# Changes to an antibody Fv against dephospho-CoA kinase

The target was dephospho-CoA kinase, possibly just one domain of it: MMLIGLTGGIASGKSLVAEELKRLGAHLIDADEIAREVVKRGLPAYNEIVKEFGEKILNPDKTINRKVLGNIVFSNTELRRRLERITHPKIRKKIDKYIKEIKGRNPDAIIVVDAVG

The starting Fv, with each chain numbered sequentially, was: VH: EVQLQESGPSLVKPSQTLSLTCSVTGDSKKVSPWSWIRKFPGNKLEYMGYIDEDGDTYYHPSLKSRISITRDTSKNQHYLQLSSVTTEDTATYYCANYYGEYWGEGTLVTVSA VL: DIVLTQSPATLSVTPGDSVSLSCRASQSVKPLLHWYQQKSHESPRLLIKYADELESGIPSRFSGSGSGTDFTLSINSVETEDFGMYFCQQILGNVRTFGGGTKLEIK

The two are predicted to dock like this:
């Protein structure tokens, strides 16, 4: 198994580099997509975020409004760190789980992790 | 269709460890995270805790010193252990998914000398 | 712990009546509140999620509403199968609690 960490959004599927890596058979793990997955409505991280930030950060359908939440934490380092403490452990565990599942199916897999922060 | 079924002893003596199994048929990922809830005599419900698909556990603070929730994903089972039981732990025990959509049938456990 | 207080403890009605069951939280939990029904000898059944969203398969005579600490389950034209216990549950953070329940019984 070969594990490649990329920064700058390459693995998001938005760049020619990501497309070329897919053509070469790499498995892409999009950290931003995983970040959205772990905070889906009803999941543990979602509940903790609503507890910390209140209902003001929710859309009418009760999903997290990422723009509103982003604006709140943009200018407040303490609040950003609180959000990261809730989300980063879940994101890291999900990434590790996907890596393990891919390796279990293909021990020689090339895995690219987009570490967009 | 997802189905949950609790199993284990119906009678446990004080100071012993209560051990229950929840068996899941169907898509076990639909029932993760996996939860345990109990209903006391008098219709009082208590959420005991859960284990998620990553193996992280969350327990009610009043139970934290006595409770263990574990799983075996290869068997589609998750387990409750509650140590040092007293007669106040007499209840109907349910397994359920975290979201409350799927519940087992419940199993009455009596703690009695 | 967040305390949920349900009232009334018992509500006696005739089929066809419309009723409202109250759940009050000791602090704001909106929208993280669910409602369950539990009939005699049955497991709890999720009715309303996130204060006002009807669960799939639940009859439309059930509805939920509420604000930060005050929540209501409404049953429009109670049917005979609706008698039983009703519980609210808050899901704020990892510590979850249930209300003490309201028994809906036939008059």
């Amino acid at each position: 198994m070969m594990l490649i960490g990329l920064t700058g959004g390459i693995a998001s599927g938005k760049s020619l580099v990501a497309e070329e890596l897919k053509r070469l058979g790499a498995h892409l793990i999009d950290a931003d997509e995983i970040a959205r997955e772990v905070v889906k409505r009803g999941l543990p991280a979602y509940n903790e975020i609503v507890k910390e930030f209140g209902e003001k950060i929710l859309n009418p359908d009760k999903t997290i409004n990422r723009k509103v939440l982003g604006n709140i934490v943009f200018s407040n380092t303490e609040l950003r760190r609180r959000l990261e403490r809730i989300t980063h452990p879940k994101i890291r565990k999900k990434i590790d789980k996907y890596i393990k599942e891919i390796k279990g199916r293909n021990p020689d897999a090339i895995i690219v992790v987009d570490a967009v922060g | 269709e997802v189905q949950l079924q609790e199993s284990g002893p119906s009678l446990v003596k004080p100071s012993q460890t209560l051990s229950l199994t929840c068996s899941v048929t169907g898509d076990s990922k639909k029932v993760s995270p996996w939860s345990w809830i109990r209903k006391f005599p008098g219709n009082k419900l208590e959420y005991m805790g859960y284990i998620d698909e990553d193996g992280d556990t969350y327990y009610h603070p009043s139970l934290k010193s006595r409770i263990s929730i574990t799983r075996d994903t290869s068997k589609n089972q998750h387990y409750l252990q509650l140590s040092s039981v007293t007669t106040e732990d007499t209840a109907t025990y349910y397994c359920a998914n975290y979201y409350g959509e799927y519940w087992g049938e419940g199993t009455l456990v009596t703690v009695s000398a | 712990d967040i305390v949920l207080t349900q009232s009334p403890a018992t509500l006696s009605v005739t089929p066809g009546d419309s009723v409202s069951l109250s759940c009050r939280a000791s602090q704001s939990v909106k929208p993280l509140l669910h409602w369950y029904q539990q009939k005699s000898h049955e497991s709890p059944r999720l009715l309303i999620k996130y204060a006002d969203e009807l669960e799939s398969g639940i009859p439309s005579r059930f509805s939920g509403s509420g604000s930060g600490t005050d929540f209501t389950l409404s049953i429009n034209s109670v049917e005979t199968e609706d008698f039983g216990m009703y519980f609210c549950q808050q899901i704020l953070g990892n510590v979850r609690t249930f209300g003490g329940g309201t028994k809906l019984e036939i008059k």

All structures and binding effects described here were predicted by computation, and none was measured.

## Trial 1

Together, leucine in place of heavy-chain Tyr58, valine in place of light-chain Leu32 and arginine in place of light-chain Leu92 reduced predicted affinity relative to the parent sequence, meaning the best design so far. Tyr58 had hydrogen-bonded to the target's Lys90, while Leu32 had rested against target Asn47 and Val50, and Leu92 against target Lys51.

The variant had no reliable pose. Losing a hydroxyl, shortening a hydrophobic side chain or putting positive charge beside a lysine could each have hurt. The starting design remained the parent sequence.

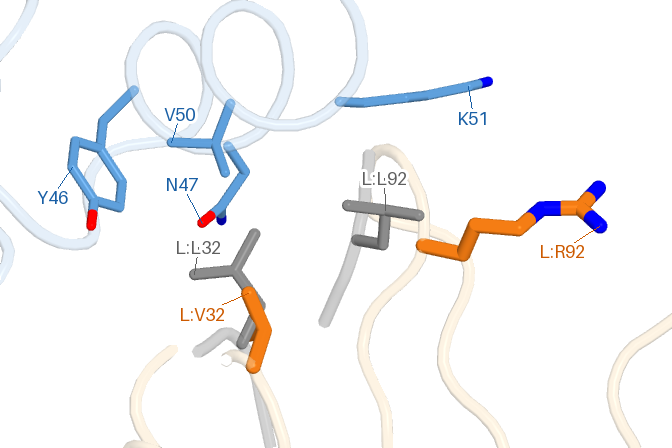
Valine in place of light-chain Leu32 and arginine in place of light-chain Leu92, with old side chains gray, new ones orange, and target Tyr46, Asn47, Val50 and Lys51 blue. Each close-up shows one of several predicted models, with close polar atoms joined by dashes; the discussion ignores those that don't recur across predictions.

## Trial 2

With tyrosine in place of light-chain Leu92, the modelled grip on the target loosened. Leucine had lain against target Lys51, whose long aliphatic stem makes a reasonable hydrophobic partner. The variant could not be placed with confidence, so I could only suspect that a rigid ring fitted less well. The change was dropped.

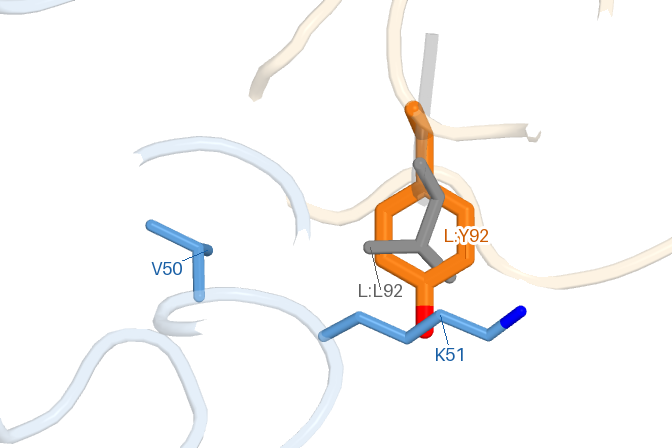
Tyrosine in place of light-chain Leu92, with target Val50 and Lys51.

## Trial 3

Under asparagine in place of heavy-chain Asp54, tryptophan in place of heavy-chain Tyr58 and arginine in place of light-chain Leu92, computed affinity went down. Asp54 had sat against target Lys93, so the amide removed negative charge beside a lysine, while the arginine added positive charge near target Lys51. Tryptophan lacked the hydroxyl that Tyr58 could offer target Lys90. No dependable pose emerged to separate these possibilities, and none of the changes was kept.

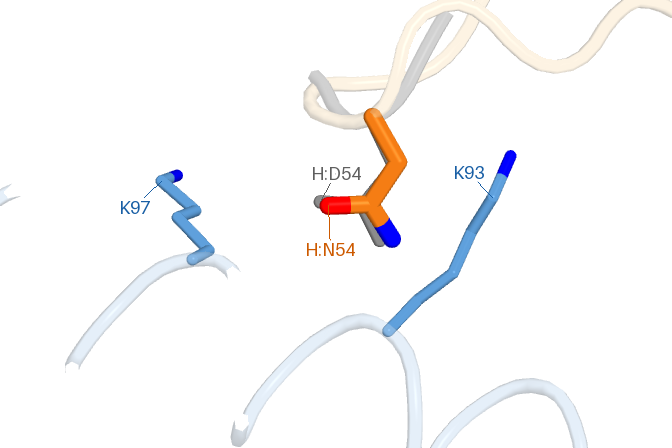
Asparagine in place of heavy-chain Asp54, laid onto the parent sequence's pose, with target Lys93 and Lys97.

## Trial 4

When it came to arginine in place of heavy-chain Tyr99, glutamate in place of light-chain Asp52 and alanine in place of light-chain Gly93, predicted binding got worse. Tyr99 had lain over target Gly42, Asp52 had formed a salt bridge with target Lys62, and Gly93 had just grazed target Asn47 and Lys51.

Glutamate preserved the charge but altered its reach, and alanine added a methyl where room may have been scarce. With the pose uncertain, no single change could be blamed, and the parent sequence stood.

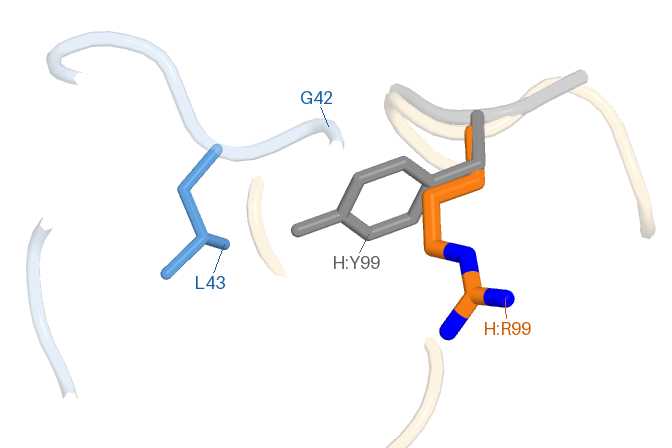
Arginine in place of heavy-chain Tyr99, laid onto the parent sequence's pose, with target Gly42 and Leu43.

## Trial 5

With aspartate in place of light-chain Pro31, modelled affinity was lower than that of the parent sequence. This CDR-L1 proline had nestled against Leu58 and Lys62 in a target loop. A carboxylate might have paired with the lysine, but would have been a poor neighbor for the leucine. The variant found no convincing pose and was set aside.

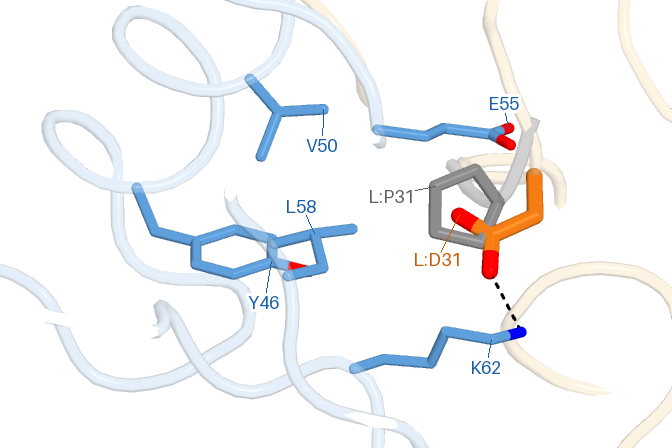
Aspartate in place of light-chain Pro31, with target Tyr46, Val50, Glu55, Leu58 and Lys62.

## Trial 6

Serine in place of light-chain Pro31 yielded a binder expected to grip the target less firmly, again without a trustworthy pose. Since serine is neutral, charge alone seemed unlikely to explain the results here. Both replacements gave up the nonpolar ring beside target Leu58 and its restraint on the CDR-L1 backbone, either of which could have mattered. Proline stayed.

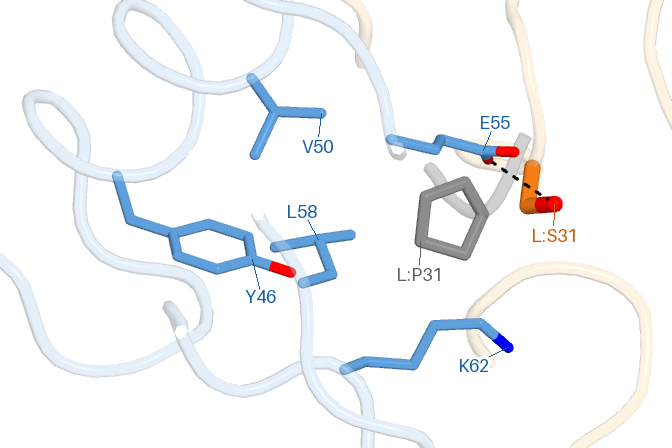
Serine in place of light-chain Pro31, with target Tyr46, Val50, Glu55, Leu58 and Lys62.

## Trial 7

Tyrosine in place of heavy-chain Pro33, together with asparagine in place of light-chain Lys30, greatly enhanced predicted affinity. Pro33, in CDR-H1, had made no consistent contact, whereas the tyrosine reached target Leu43 and Pro44, a nonpolar patch well suited to an aromatic ring. Lys30 had only leaned against target Glu55, despite their opposite charges. Asparagine kept that contact and added a hydrogen bond.

Either change could have supplied the gain, as neither was tested alone. Both entered the parent sequence.

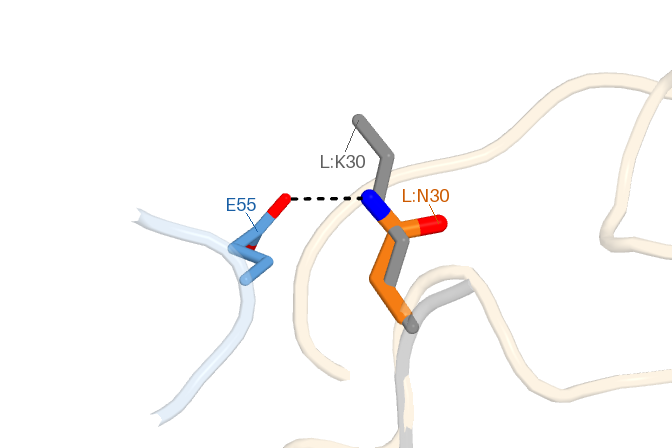
Asparagine in place of light-chain Lys30, with target Glu55.

## Trial 8

With tyrosine in place of light-chain Leu92 on this new background, the predicted grip loosened. The ring met target Lys51 as leucine had, but light-chain Glu53 lost its salt bridge to target Lys62, and light-chain Asn94 its hydrogen bond to target Glu48. I inferred that accommodating the ring disturbed the light chain's seating. Leucine was retained.

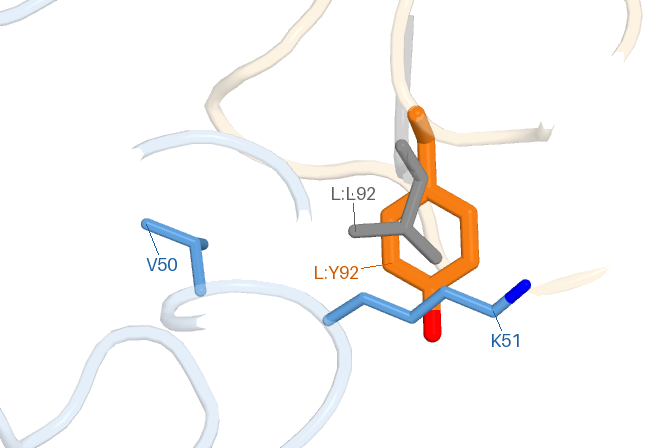
Tyrosine in place of light-chain Leu92, with target Val50 and Lys51.

## Trial 9

Under aspartate in place of heavy-chain Glu53, computed affinity held roughly steady. The CDR-H2 glutamate had formed salt bridges with Lys94 and Lys97 on a target helix, and the shorter aspartate paired only with Lys94. Elsewhere, light-chain Lys49 no longer sat close to the like charge of target Arg41, which may have offset the loss. The parent sequence was unchanged.

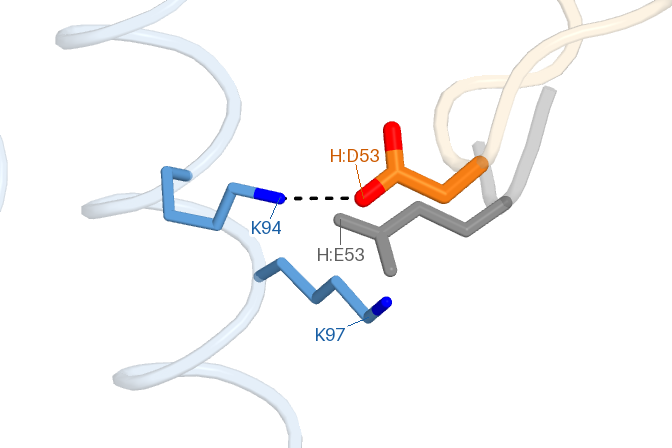
Aspartate in place of heavy-chain Glu53, with target Lys94 and Lys97.

## Trial 10

As for asparagine in place of heavy-chain Asp54 with phenylalanine in place of light-chain Gly93, predicted binding got much worse. Both original residues had only brushed the target, Asp54 at Lys93 and Lys97, and Gly93 at Asn47, Glu48 and Lys51.

A glycine beside a helix may leave no room for a phenyl ring, and neutralizing the aspartate may have weakened attraction to the lysines. No credible pose was available to check either idea, and both changes were discarded.

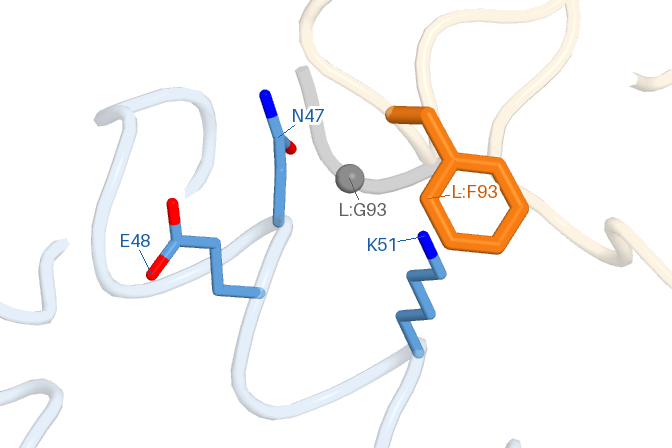
Phenylalanine in place of light-chain Gly93, laid onto the parent sequence's pose, with target Asn47, Glu48 and Lys51.

## Trial 11

With asparagine in place of heavy-chain Tyr99, modelled affinity was higher than that of the parent sequence. The CDR-H3 tyrosine had simply covered target Gly42, while asparagine kept the contact and hydrogen-bonded to the glycine's backbone. Light-chain Tyr50 also gained a hydrogen bond from its own backbone to target Lys62.

Glycine leaves its main chain accessible, so a compact amide was plausibly a better partner than a large ring. Asn99 was carried forward.

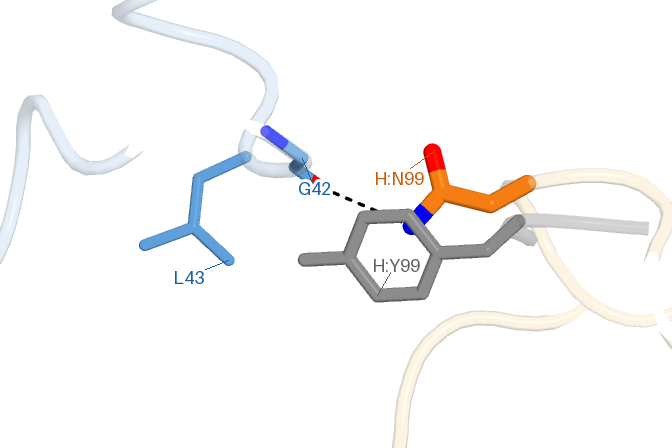
Asparagine in place of heavy-chain Tyr99, with target Gly42 and Leu43.

## Trial 12

Leucine in place of heavy-chain Tyr58 with tryptophan in place of light-chain Tyr50 yielded a binder predicted to hold the target less firmly. Leucine lost the hydrogen bond to target Lys90 and made no lasting contact. Tryptophan still lay against target Arg41 and Lys62, but lacked the tyrosine's hydrogen bonds to Lys62 and the Gly42 backbone. The main-chain hydrogen bond between light-chain Gly93 and target Asn47 also disappeared.

Packing alone apparently could not replace these polar contacts, although the cost of each change was unresolved. Both tyrosines stayed.

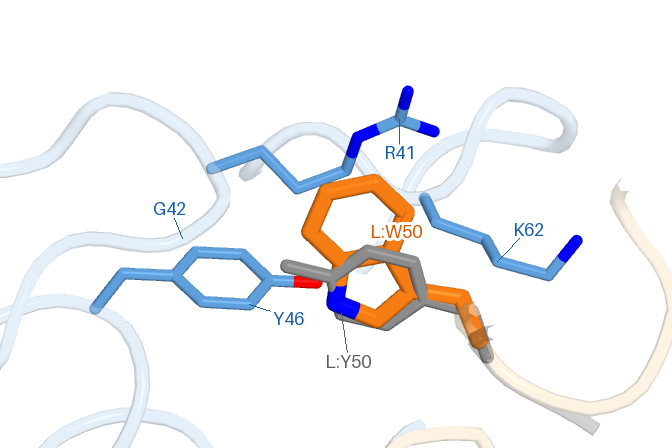
Tryptophan in place of light-chain Tyr50, with target Arg41, Gly42, Tyr46 and Lys62.

## Trial 13

Tyrosine in place of light-chain Leu92, now alongside heavy-chain Asn99, sharply reduced predicted affinity. Leucine had by then been touching both Val50 and Lys51 of the target, and tyrosine kept only Lys51. Light-chain Asn30 lost its packing against target Glu55, light-chain Leu32 left target Tyr46, and the light-chain Tyr50 backbone released target Lys62.

Heavy-chain Tyr98 picked up contact with target Gly42, evidently too little to compensate. The ring again seemed to unsettle the light chain, and it was not adopted.

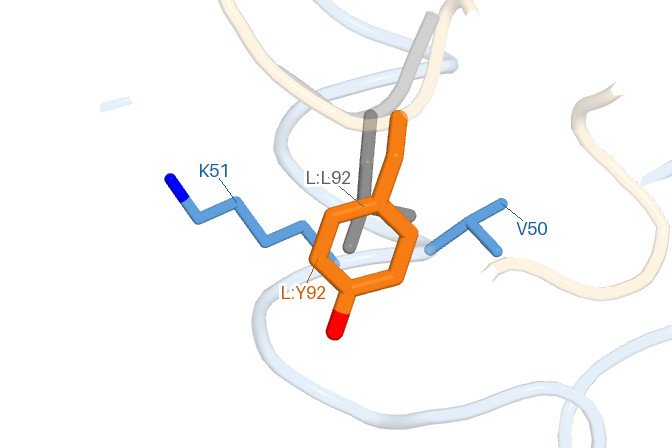
Tyrosine in place of light-chain Leu92, with target Val50 and Lys51.

## Trial 14

With aspartate in place of heavy-chain Glu53 and asparagines in place of light-chain Ile91 and Val95, the computed grip tightened. The acid's salt bridge moved from target Lys97 to Lys94. Light-chain position 91 only skimmed target Asn47 before and after, position 95 had no persistent contact either way, and light-chain Asn94 lost its hydrogen bond to target Glu48.

These contacts did not explain the gain. The aspartate alone had been about neutral on an earlier background, so an indirect effect on CDR-L3 was possible but unproven. All three changes joined the parent sequence.

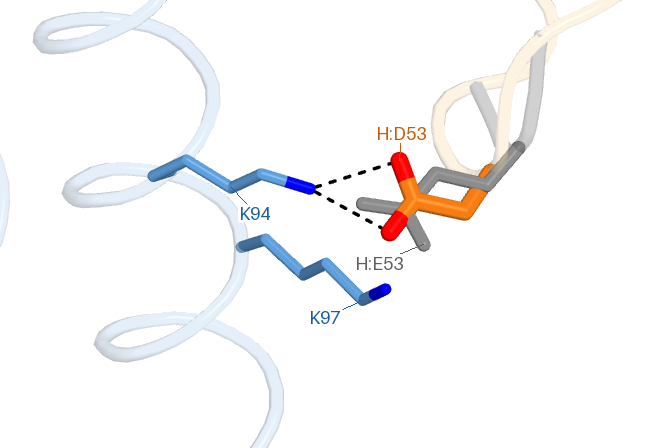
Aspartate in place of heavy-chain Glu53, with target Lys94 and Lys97.

## Trial 15

Under arginine in place of light-chain Leu32, predicted affinity went down steeply. Leucine had fitted against target Tyr46, Asn47 and Val50, and arginine retained only Val50. Light-chain Tyr50 lost its packing against target Lys62, and light-chain Leu92 left Val50. Light-chain Asn94 traded packing on target Glu48 for a hydrogen bond to it and contact with target Pro44.

A long, charged side chain probably suited this largely nonpolar helical face poorly, and the change was rejected.

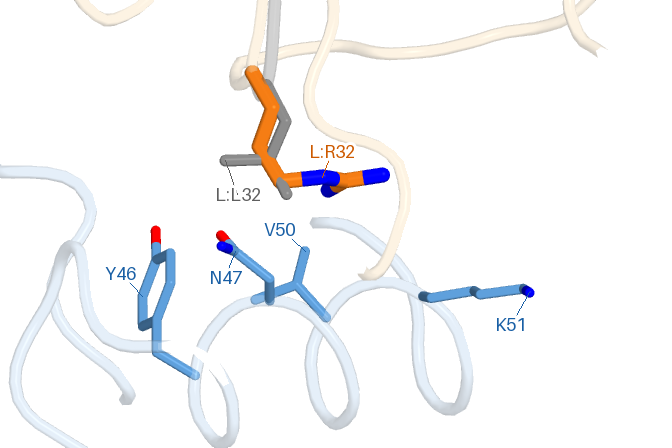
Arginine in place of light-chain Leu32, with target Tyr46, Asn47, Val50 and Lys51.

## What the target favored

The best design came from trial 14, with heavy-chain Tyr33, Asp53 and Asn99 and light-chain Asn30, Asn91 and Asn95. Its interface was confidently modelled, and its predicted binding was far better than at the start.

Its sequence was: VH: EVQLQESGPSLVKPSQTLSLTCSVTGDSKKVSYWSWIRKFPGNKLEYMGYIDDDGDTYYHPSLKSRISITRDTSKNQHYLQLSSVTTEDTATYYCANYNGEYWGEGTLVTVSA VL: DIVLTQSPATLSVTPGDSVSLSCRASQSVNPLLHWYQQKSHESPRLLIKYADELESGIPSRFSGSGSGTDFTLSINSVETEDFGMYFCQQNLGNNRTFGGGTKLEIK

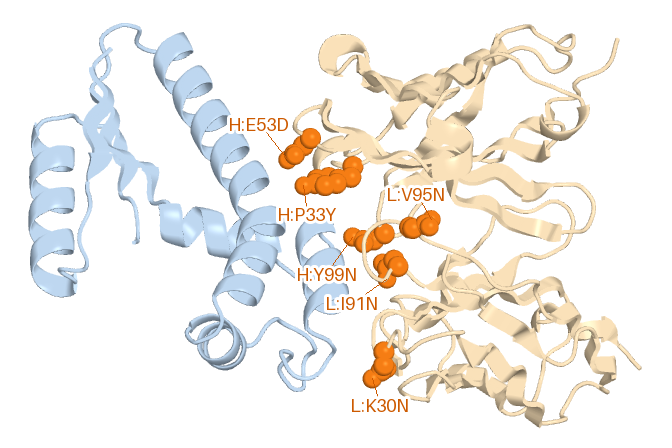
The final complex, with the target pale blue, the binder pale orange and side chains differing from the start as orange spheres.

The predictions favored aromatic cover for target Leu43 and Pro44, supplied by heavy-chain Tyr33 and Tyr98, with heavy-chain Tyr50 also on Pro44. They favored compact nonpolar residues at light-chain Pro31, Leu32 and Leu92, against target Leu58 and the helix bearing Tyr46, Val50 and Lys51.

Hydrogen bonds came from heavy-chain Asn99 and light-chain Tyr50 at the target's Gly42 backbone, light-chain Asn30 at target Glu55, and heavy-chain Tyr98 and light-chain Gly93 at target Asn47. Acids met the target's basic patches, with heavy-chain Asp53, Asp54 and Asp56 at Lys93 and Lys94, and light-chain Asp52 and Glu53 at Lys62 and Arg41.

The clearest things to avoid, by these predictions, were tyrosine at light-chain 92, arginine at light-chain 32, and aspartate or serine at light-chain 31. Enlarging light-chain Gly93, neutralizing heavy-chain Asp54 and replacing heavy-chain Tyr58 or light-chain Tyr50 also looked unfavorable, though each was tested only alongside other changes.